Biochemist: The target is a putative PIN family toxin component of a toxin-antitoxin system from the Microgenomates group.

Target sequence: MPSLKIFLDASVVLAGLASSTGGSRKILAAARDNKIKLLTTPFIIQEVVNHLQKLDIEPSQLETLLSRKTIHLMANPHEKIIEKFSKTSSDPNDAHVLAGASLSGAIALISLDKKHLLTPKVRKTLKPMLVKSPQRILEVGQKVKLTSTSAKC

Starting nanobody, numbered sequentially along its chain: DVQLVESGGGLVQPGGSLRLSCAASGFIDSDDSMGWFRQAPGKEREFIGAILWGAGLTFYAISEKGRFTISRDNSKNTLYLQMNSLRPEDTAVYYCAKSPRFLTKKASYYDYWGQGTLVTVSS

Here is the predicted structure of the unmutated complex.
């Protein structure tokens, strides 16, 4: 069983579906190979589906990721927990991401959203959880494998 | 191995709202999709939207413009369609259906169908 849990947002799923290369694709590959455990919520996957819907694209590409457990779905956070985080996010629409990440037991939230998630405010809110891009978390994961799998963040 | 029964159809005035129910008897897998379709007289069956049973993910036809909402209640084994701002062109027989496929709009991928409930939108 992989020992590292990583929570991802919609931007990472979309980027991983859109490209055969890049950090998001490498994260999905590592999860497919059981080197990490990717977690997200139905709210976040719904954001992915909504993007595909706007483009008139059937969401069948997600089926493989979910059915093969490349991405594991946890339960959505309760509204009270989401409300708690609405005060600390720069966009209230991202509060559910912070709530899901905080409940996931993951060591990191990964995102490509530089404007709303990859910010000092979100990093402070989610401490000791890391908040990194896919490329940055891959670099941290390599260092963790070289020194320890039990690193605290 | 599921039987589906729609209810809640009837006559409604333009601008009104209506909630359809689809009671399922039998097992629905968490990975199954449940869909709503409709068929107006003389027209082909039209996809409205689908929900992934376990996770609650929803996918809608582009043409719906946000007037319809699909939900489910796992404890009652029941699928719902909330229809708002109804128009005469929404007059149709409404069907629920089940598919093992992920949020598909293709009617041919739905293995189990209800008998339908008639919705008439008229002044």
């Amino acid at each position: 069983m992989p020992s590292l849990k990583i929570f991802l947002d919609a931007s990472v799923v979309l980027a991983g579906l859109a490209s055969s290369t890049g950090g998001s694709r490498k994260i999905l590959a590592a999860a497919r190979d059981n080197k990490i455990k990717l977690l997200t919520t139905p709210f976040i996957i719904q954001e992915v589906v909504n993007h595909l819907q706007k483009l008139d694209i059937e969401p069948s590409q997600l089926e493989t990721l979910l059915s093969r457990k490349t991405i594991h779905l946890m339960a959505n956070p309760h509204e009270k927990i989401i409300e708690k985080f609405s005060k600390t996010s720069s966009d209230p629409n991202d509060a559910h991401v912070l709530a899901g990440a905080s409940l996931s037991g993951a060591i990191a939230l990964i995102s490509l959203d530089k404007k709303h998630l990859l910010t000092p405010k979100v990093r402070k809110t989610l401490k000791p959880m890391l908040v990194k891009s896919p490329q940055r978390i891959l670099e941290v994961g390599q260092k963790v494998k070289l020194t320890s799998t039990s690193a605290k963040c | 191995d599921v039987q589906l029964v729609e209810s809640g159809g009837g006559l409604v005035q333009p601008g009104g709202s209506l909630r359809l129910s689809c009671a399922a008897s039998g097992f629905i897998d968490s990975d199954d999709s449940m869909g709503w379709f409709r068929q107006a007289p003389g027209k082909e069956r039209e996809f409205i939207g689908a929900i992934l049973w376990g996770a609650g993910l929803t996918f809608y036809a582009i043409s719906e413009k946000g007037r319809f909402t699909i939900s489910r209640d796992n404890s009652k084994n029941t699928l719902y369609l909330q229809m708002n701002s109804l128009r005469p062109e929404d007059t149709a027989v409404y069907y629920c259906a089940k598919s093992p496929r992920f949020l598909t709009k293709k009617a041919s991928y739905y293995d189990y169908w209800g008998q339908g409930t008639l919705v008439t939108v008229s002044s």

All structures and outcomes here are computed predictions about the interface, not measurements.

If we make L103F+K105L in the binder, do we lose affinity?

Structural biologist: Yes, predicted affinity falls steeply. In the starting CDR3, Leu103 rests against the target's Val49 and Pro59, while Lys105 forms a salt bridge with target Asp56 and a backbone hydrogen bond to Glu58. The variant has no reliable placement, and we cannot divide the blame between its mutations.

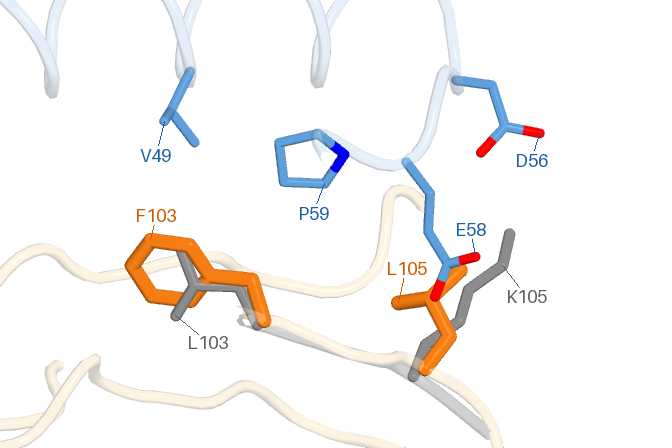
L103F+K105L laid onto the earlier pose, with old side chains gray, new ones orange, and target Val49, Asp56, Glu58 and Pro59 blue. Here and below, any dashes link polar atoms that lie close in one sampled model; only those that persist from model to model count as bonds in the text.

Biochemist: Which direction does affinity move with L103Y?

Structural biologist: Sharply downward, in the prediction. No convincing complex emerges, so perhaps the space Leu103 fills beside target Val49 and Pro59 cannot accept a ring tipped with a polar hydroxyl.

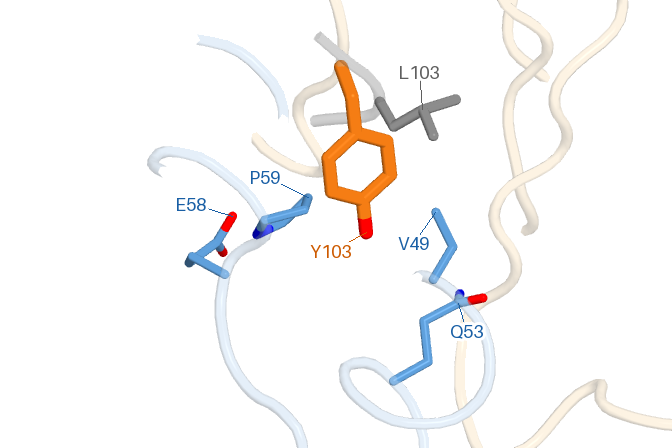
L103Y beside target Val49, Gln53, Glu58 and Pro59.

Biochemist: After F59N+L103F, how well does the nanobody bind?

Structural biologist: Less well than before, the prediction suggests. Phe59 in CDR2 lies against target Val49, Gln53 and Pro59, whereas Asn59 and Phe103 each touch only Val49. The binder's Phe102 gains a backbone hydrogen bond to target Glu63 but also leaves Pro59, and binder Thr104 and Lys105 lose their respective bonds to target Glu58 and Asp56. Uncovering the proline may be costly, though neither mutation is isolated.

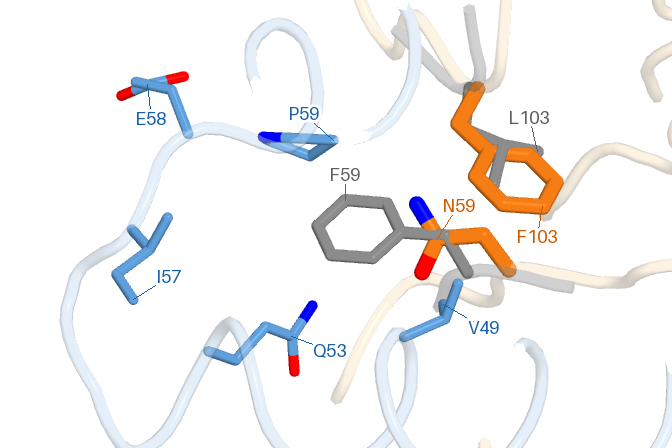
F59N+L103F with target Val49, Gln53, Glu58 and Pro59.

Biochemist: What happens to binding when the binder carries K105Y?

Structural biologist: Predicted binding deteriorates badly. Tyrosine cannot replace lysine's salt bridge to target Asp56, which may be why the binder finds no dependable position.

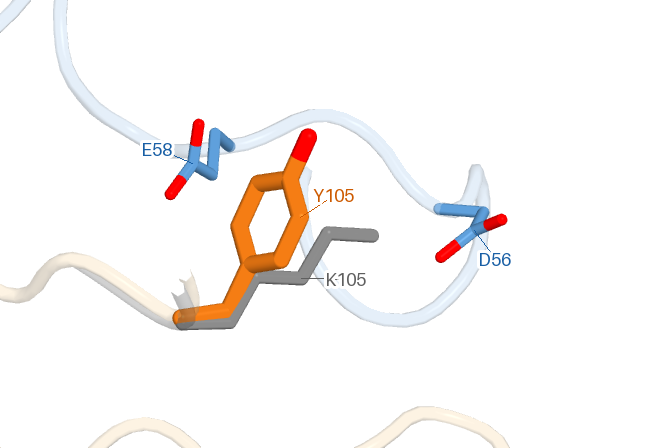
K105Y laid onto the earlier pose, near target Asp56 and Glu58.

Biochemist: Do we lose affinity with F102L?

Structural biologist: Yes, computed affinity falls. Phe102 in CDR3 spans target Pro59, Leu62, Glu63 and Leu66. Leucine keeps the last two, adding a contact with Ser67 and a backbone hydrogen bond to Glu63, but it gives up Pro59 and Leu62. Next door, binder Leu103 comes away from target Val49 and Pro59, and binder Thr104 loses its hydrogen bond to target Glu58, although Lys105 gains a salt bridge there. The ring seems to help seat the whole loop.

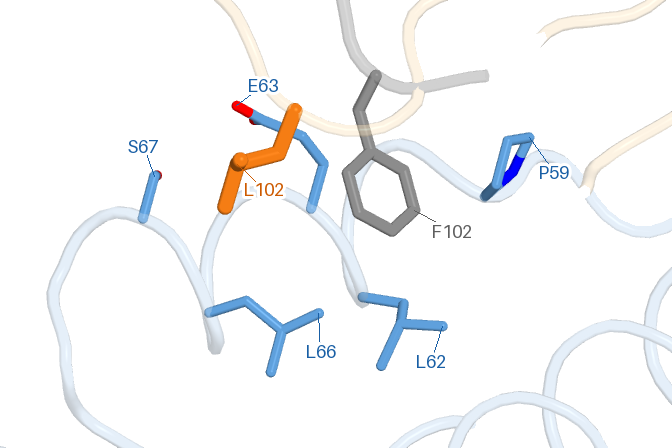
F102L with target Pro59, Leu62, Glu63, Leu66 and Ser67.

Biochemist: Which way does affinity move with K105E?

Structural biologist: Far downward, as modelled. Glutamate puts a negative charge where lysine meets the target's acidic Asp56 and Glu58. Repulsion is plausible, although the complex is too uncertain to show it.

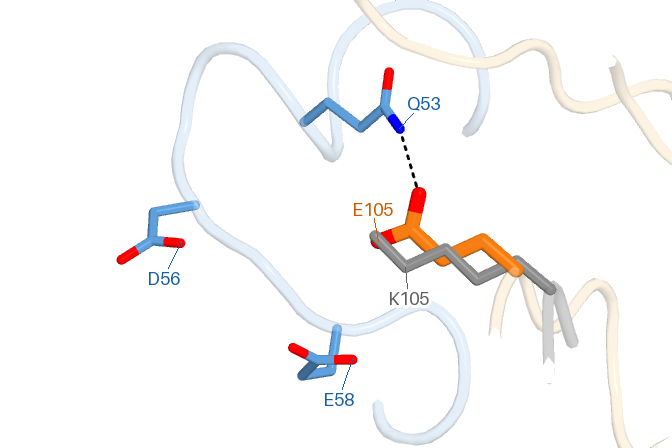
K105E with target Gln53, Asp56 and Glu58.

Biochemist: After K105D, how well does it bind?

Structural biologist: Much less well, by prediction, and without a trustworthy pose. Aspartate is both acidic and short. Every replacement so far fares poorly, suggesting that lysine's positive charge and reach matter at this acidic target loop. The starting sequence remains the best design so far.

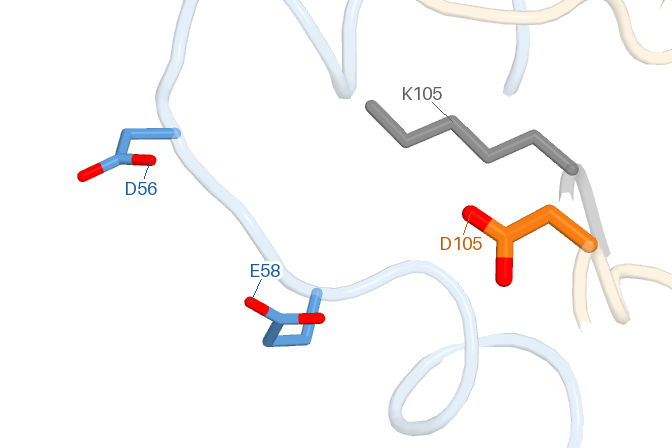
K105D near target Asp56 and Glu58.

Biochemist: What happens to binding with S99R?

Structural biologist: Binding is predicted to improve. Ser99 in CDR3 has no consistent contact with the target, but the longer, positively charged arginine reaches target Glu63 and forms a salt bridge. Binder Arg101 now pairs with that glutamate too, and the backbone of Leu103 hydrogen bonds to the backbone of target Ser60. These gains apparently outweigh one lost hydrogen bond between binder Thr58 and target Gln46. S99R is carried forward.

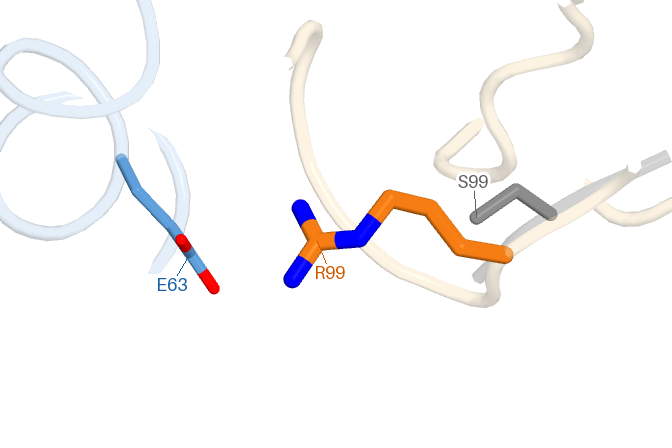
S99R with target Glu63.

Biochemist: If we add F59Q to that design, do we lose affinity?

Structural biologist: Yes, a large loss is predicted. In the best design so far, Phe59 covers target Val49, Leu52, Gln53 and Pro59. A flexible, polar glutamine is probably a poor substitute for a flat ring on this mostly hydrophobic patch, and the binder can no longer be placed reliably.

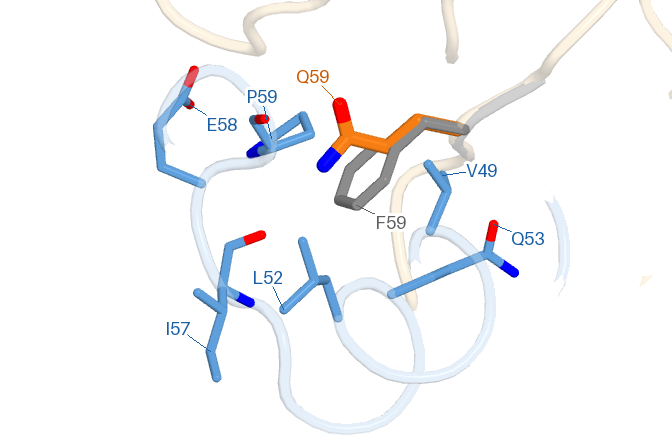
F59Q laid onto the earlier pose, with target Val49, Leu52, Gln53 and Pro59.

Biochemist: Which direction does affinity move with F59T?

Structural biologist: Steeply downward in the prediction, with no credible arrangement of the two proteins. Threonine offers a methyl group, but is presumably too short to cover the surface that phenylalanine does.

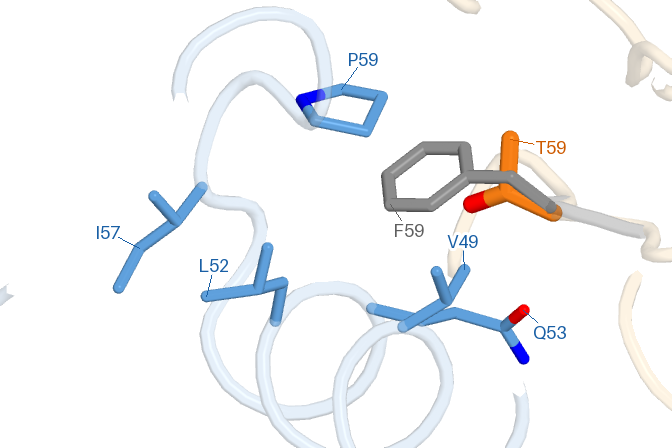
F59T laid onto the earlier pose, with target Val49, Leu52, Gln53, Ile57 and Pro59.

Biochemist: After D29S, how well does the nanobody bind?

Structural biologist: It is expected to bind better than before. Position 29 is in CDR1, and neither aspartate nor serine steadily touches the target, so the contacts do not explain the gain. Shedding a negative charge might help against an acidic site, but that is conjecture. D29S joins S99R in the best design so far.

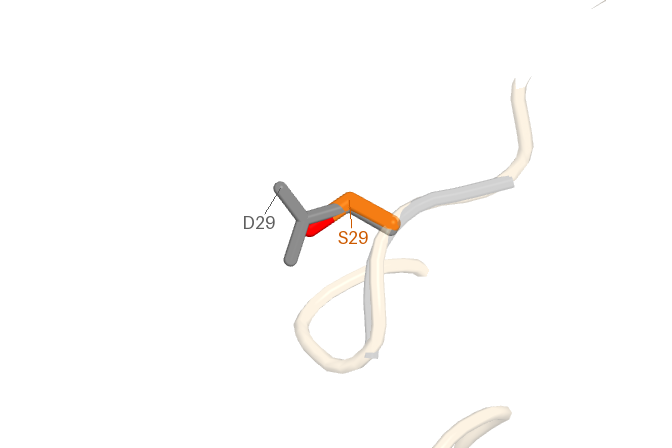
D29S, with no target residue close enough to be drawn.

Biochemist: What happens to binding when the binder carries F102N?

Structural biologist: Modelled binding deteriorates severely, and no well-defined complex remains. The small, polar asparagine replaces the ring lying across target Pro59, Leu62, Glu63 and Leu66. Together with the milder loss for leucine, this suggests that both size and hydrophobic character count here.

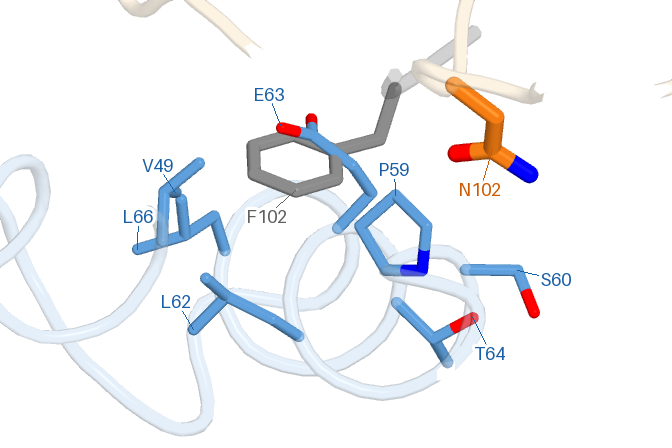
F102N with target residues including Pro59, Leu62, Glu63 and Leu66.

Biochemist: If we make T104I, do we lose affinity?

Structural biologist: Yes, predicted affinity drops a long way. Thr104 hydrogen bonds to target Glu58. Isoleucine is similarly branched but has no hydroxyl, and it settles against target Gln53 and Pro59 as the binder shifts. In CDR3, Arg101 picks up target Leu66, and Phe102 picks up target Ile45 and Val49. In CDR2, however, Ala55 and Leu57 both leave target Pro42, and Leu57 also leaves Ile45. The threonine's hydrogen bond may help hold the binder in register.

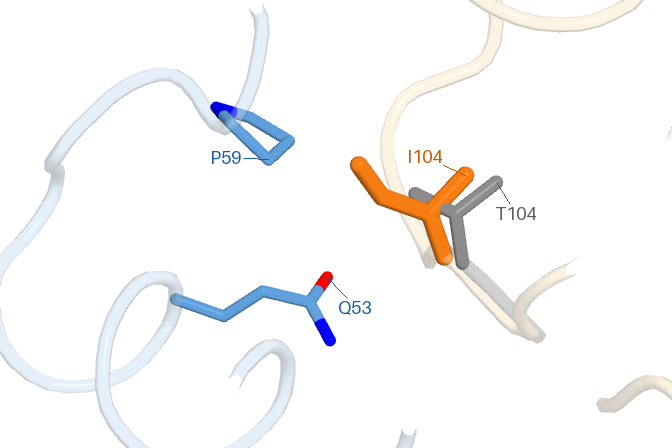
T104I with the old binder laid onto the new pose, beside target Gln53 and Pro59.

Biochemist: Which way does affinity move with F102Y+T104Y?

Structural biologist: Far downward, as computed. One mutation adds a hydroxyl to the ring beside target Leu62 and Leu66, and the other puts a bulky ring where threonine meets target Glu58. Either could disturb CDR3, but with two changes and an uncertain pose, the cause stays open.

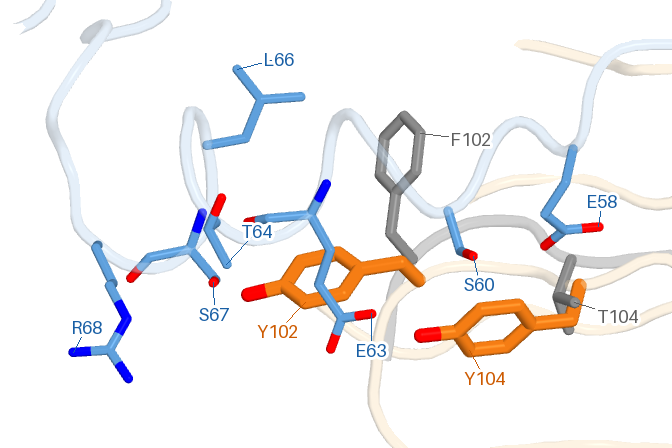
F102Y+T104Y laid onto the earlier pose, with target residues including Glu58, Ser60, Glu63 and Leu66.

Biochemist: After L57I+F59Y, how well does it bind?

Structural biologist: Better than before, according to the prediction. In CDR2, Ile57 keeps leucine's contacts with target Pro42, Ile45 and Gln46 and adds Val49. Tyr59 still covers target Val49, Leu52, Gln53 and Pro59, and also hydrogen bonds to the backbone of the target's own Ile57. Binder Lys106 loses a contact with target Glu58. Unlike the other replacements at 59, tyrosine adds a polar group while keeping the ring, which may be why it fits. Neither mutation can be credited alone, and both are kept.

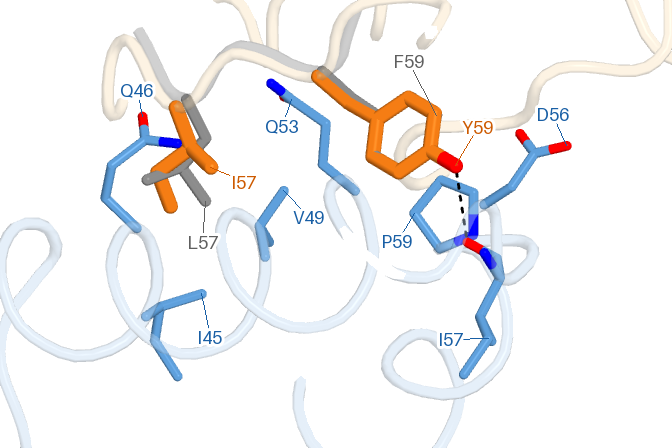
L57I+F59Y with target residues including Ile45, Gln46, Val49, Gln53, Ile57 and Pro59.

Biochemist: Which design is best overall?

Structural biologist: The one carrying D29S+L57I+F59Y+S99R. It is predicted to bind far better than the starting nanobody, and its interface is modelled with confidence.

Final sequence: DVQLVESGGGLVQPGGSLRLSCAASGFISSDDSMGWFRQAPGKEREFIGAILWGAGITYYAISEKGRFTISRDNSKNTLYLQMNSLRPEDTAVYYCAKRPRFLTKKASYYDYWGQGTLVTVSS

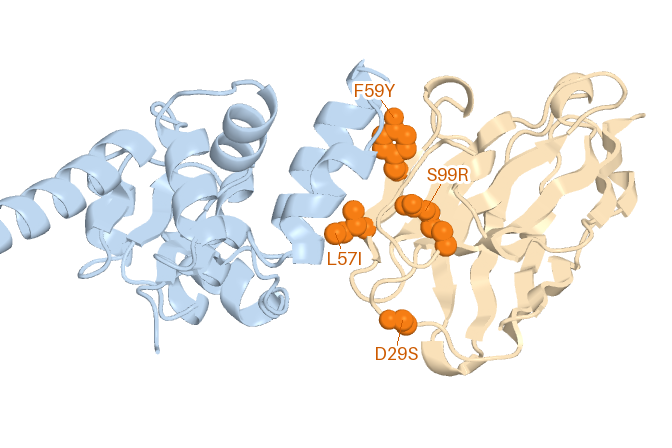
The whole final complex, with the target pale blue, the binder pale orange, and side chains that differ from the start as orange spheres.

Biochemist: So what does this target want from a binder?

Structural biologist: The predictions favor hydrophobic cover for its helices, with positive charges facing its acidic residues. In the binder's CDR2, that means Ala55 and an aliphatic side chain at 57 against target Pro42 and its neighbors, and an aromatic ring at 59 over target Val49 and Pro59. Backbone hydrogen bonds from binder Thr58 and Tyr60 engage target Gln46 and Gln53.

In CDR3, they favor phenylalanine at 102 and leucine at 103 for packing, threonine at 104 to hydrogen bond with target Glu58, lysine at 105 to pair with target Asp56, and arginines at 99 and 101 for target Glu63. Away from the contacts, serine is preferred to aspartate at binder position 29.

They argue against an acidic or uncharged residue at 105, removing the ring at 59 or 102, and putting a ring at 103 or a bulkier side chain at 104.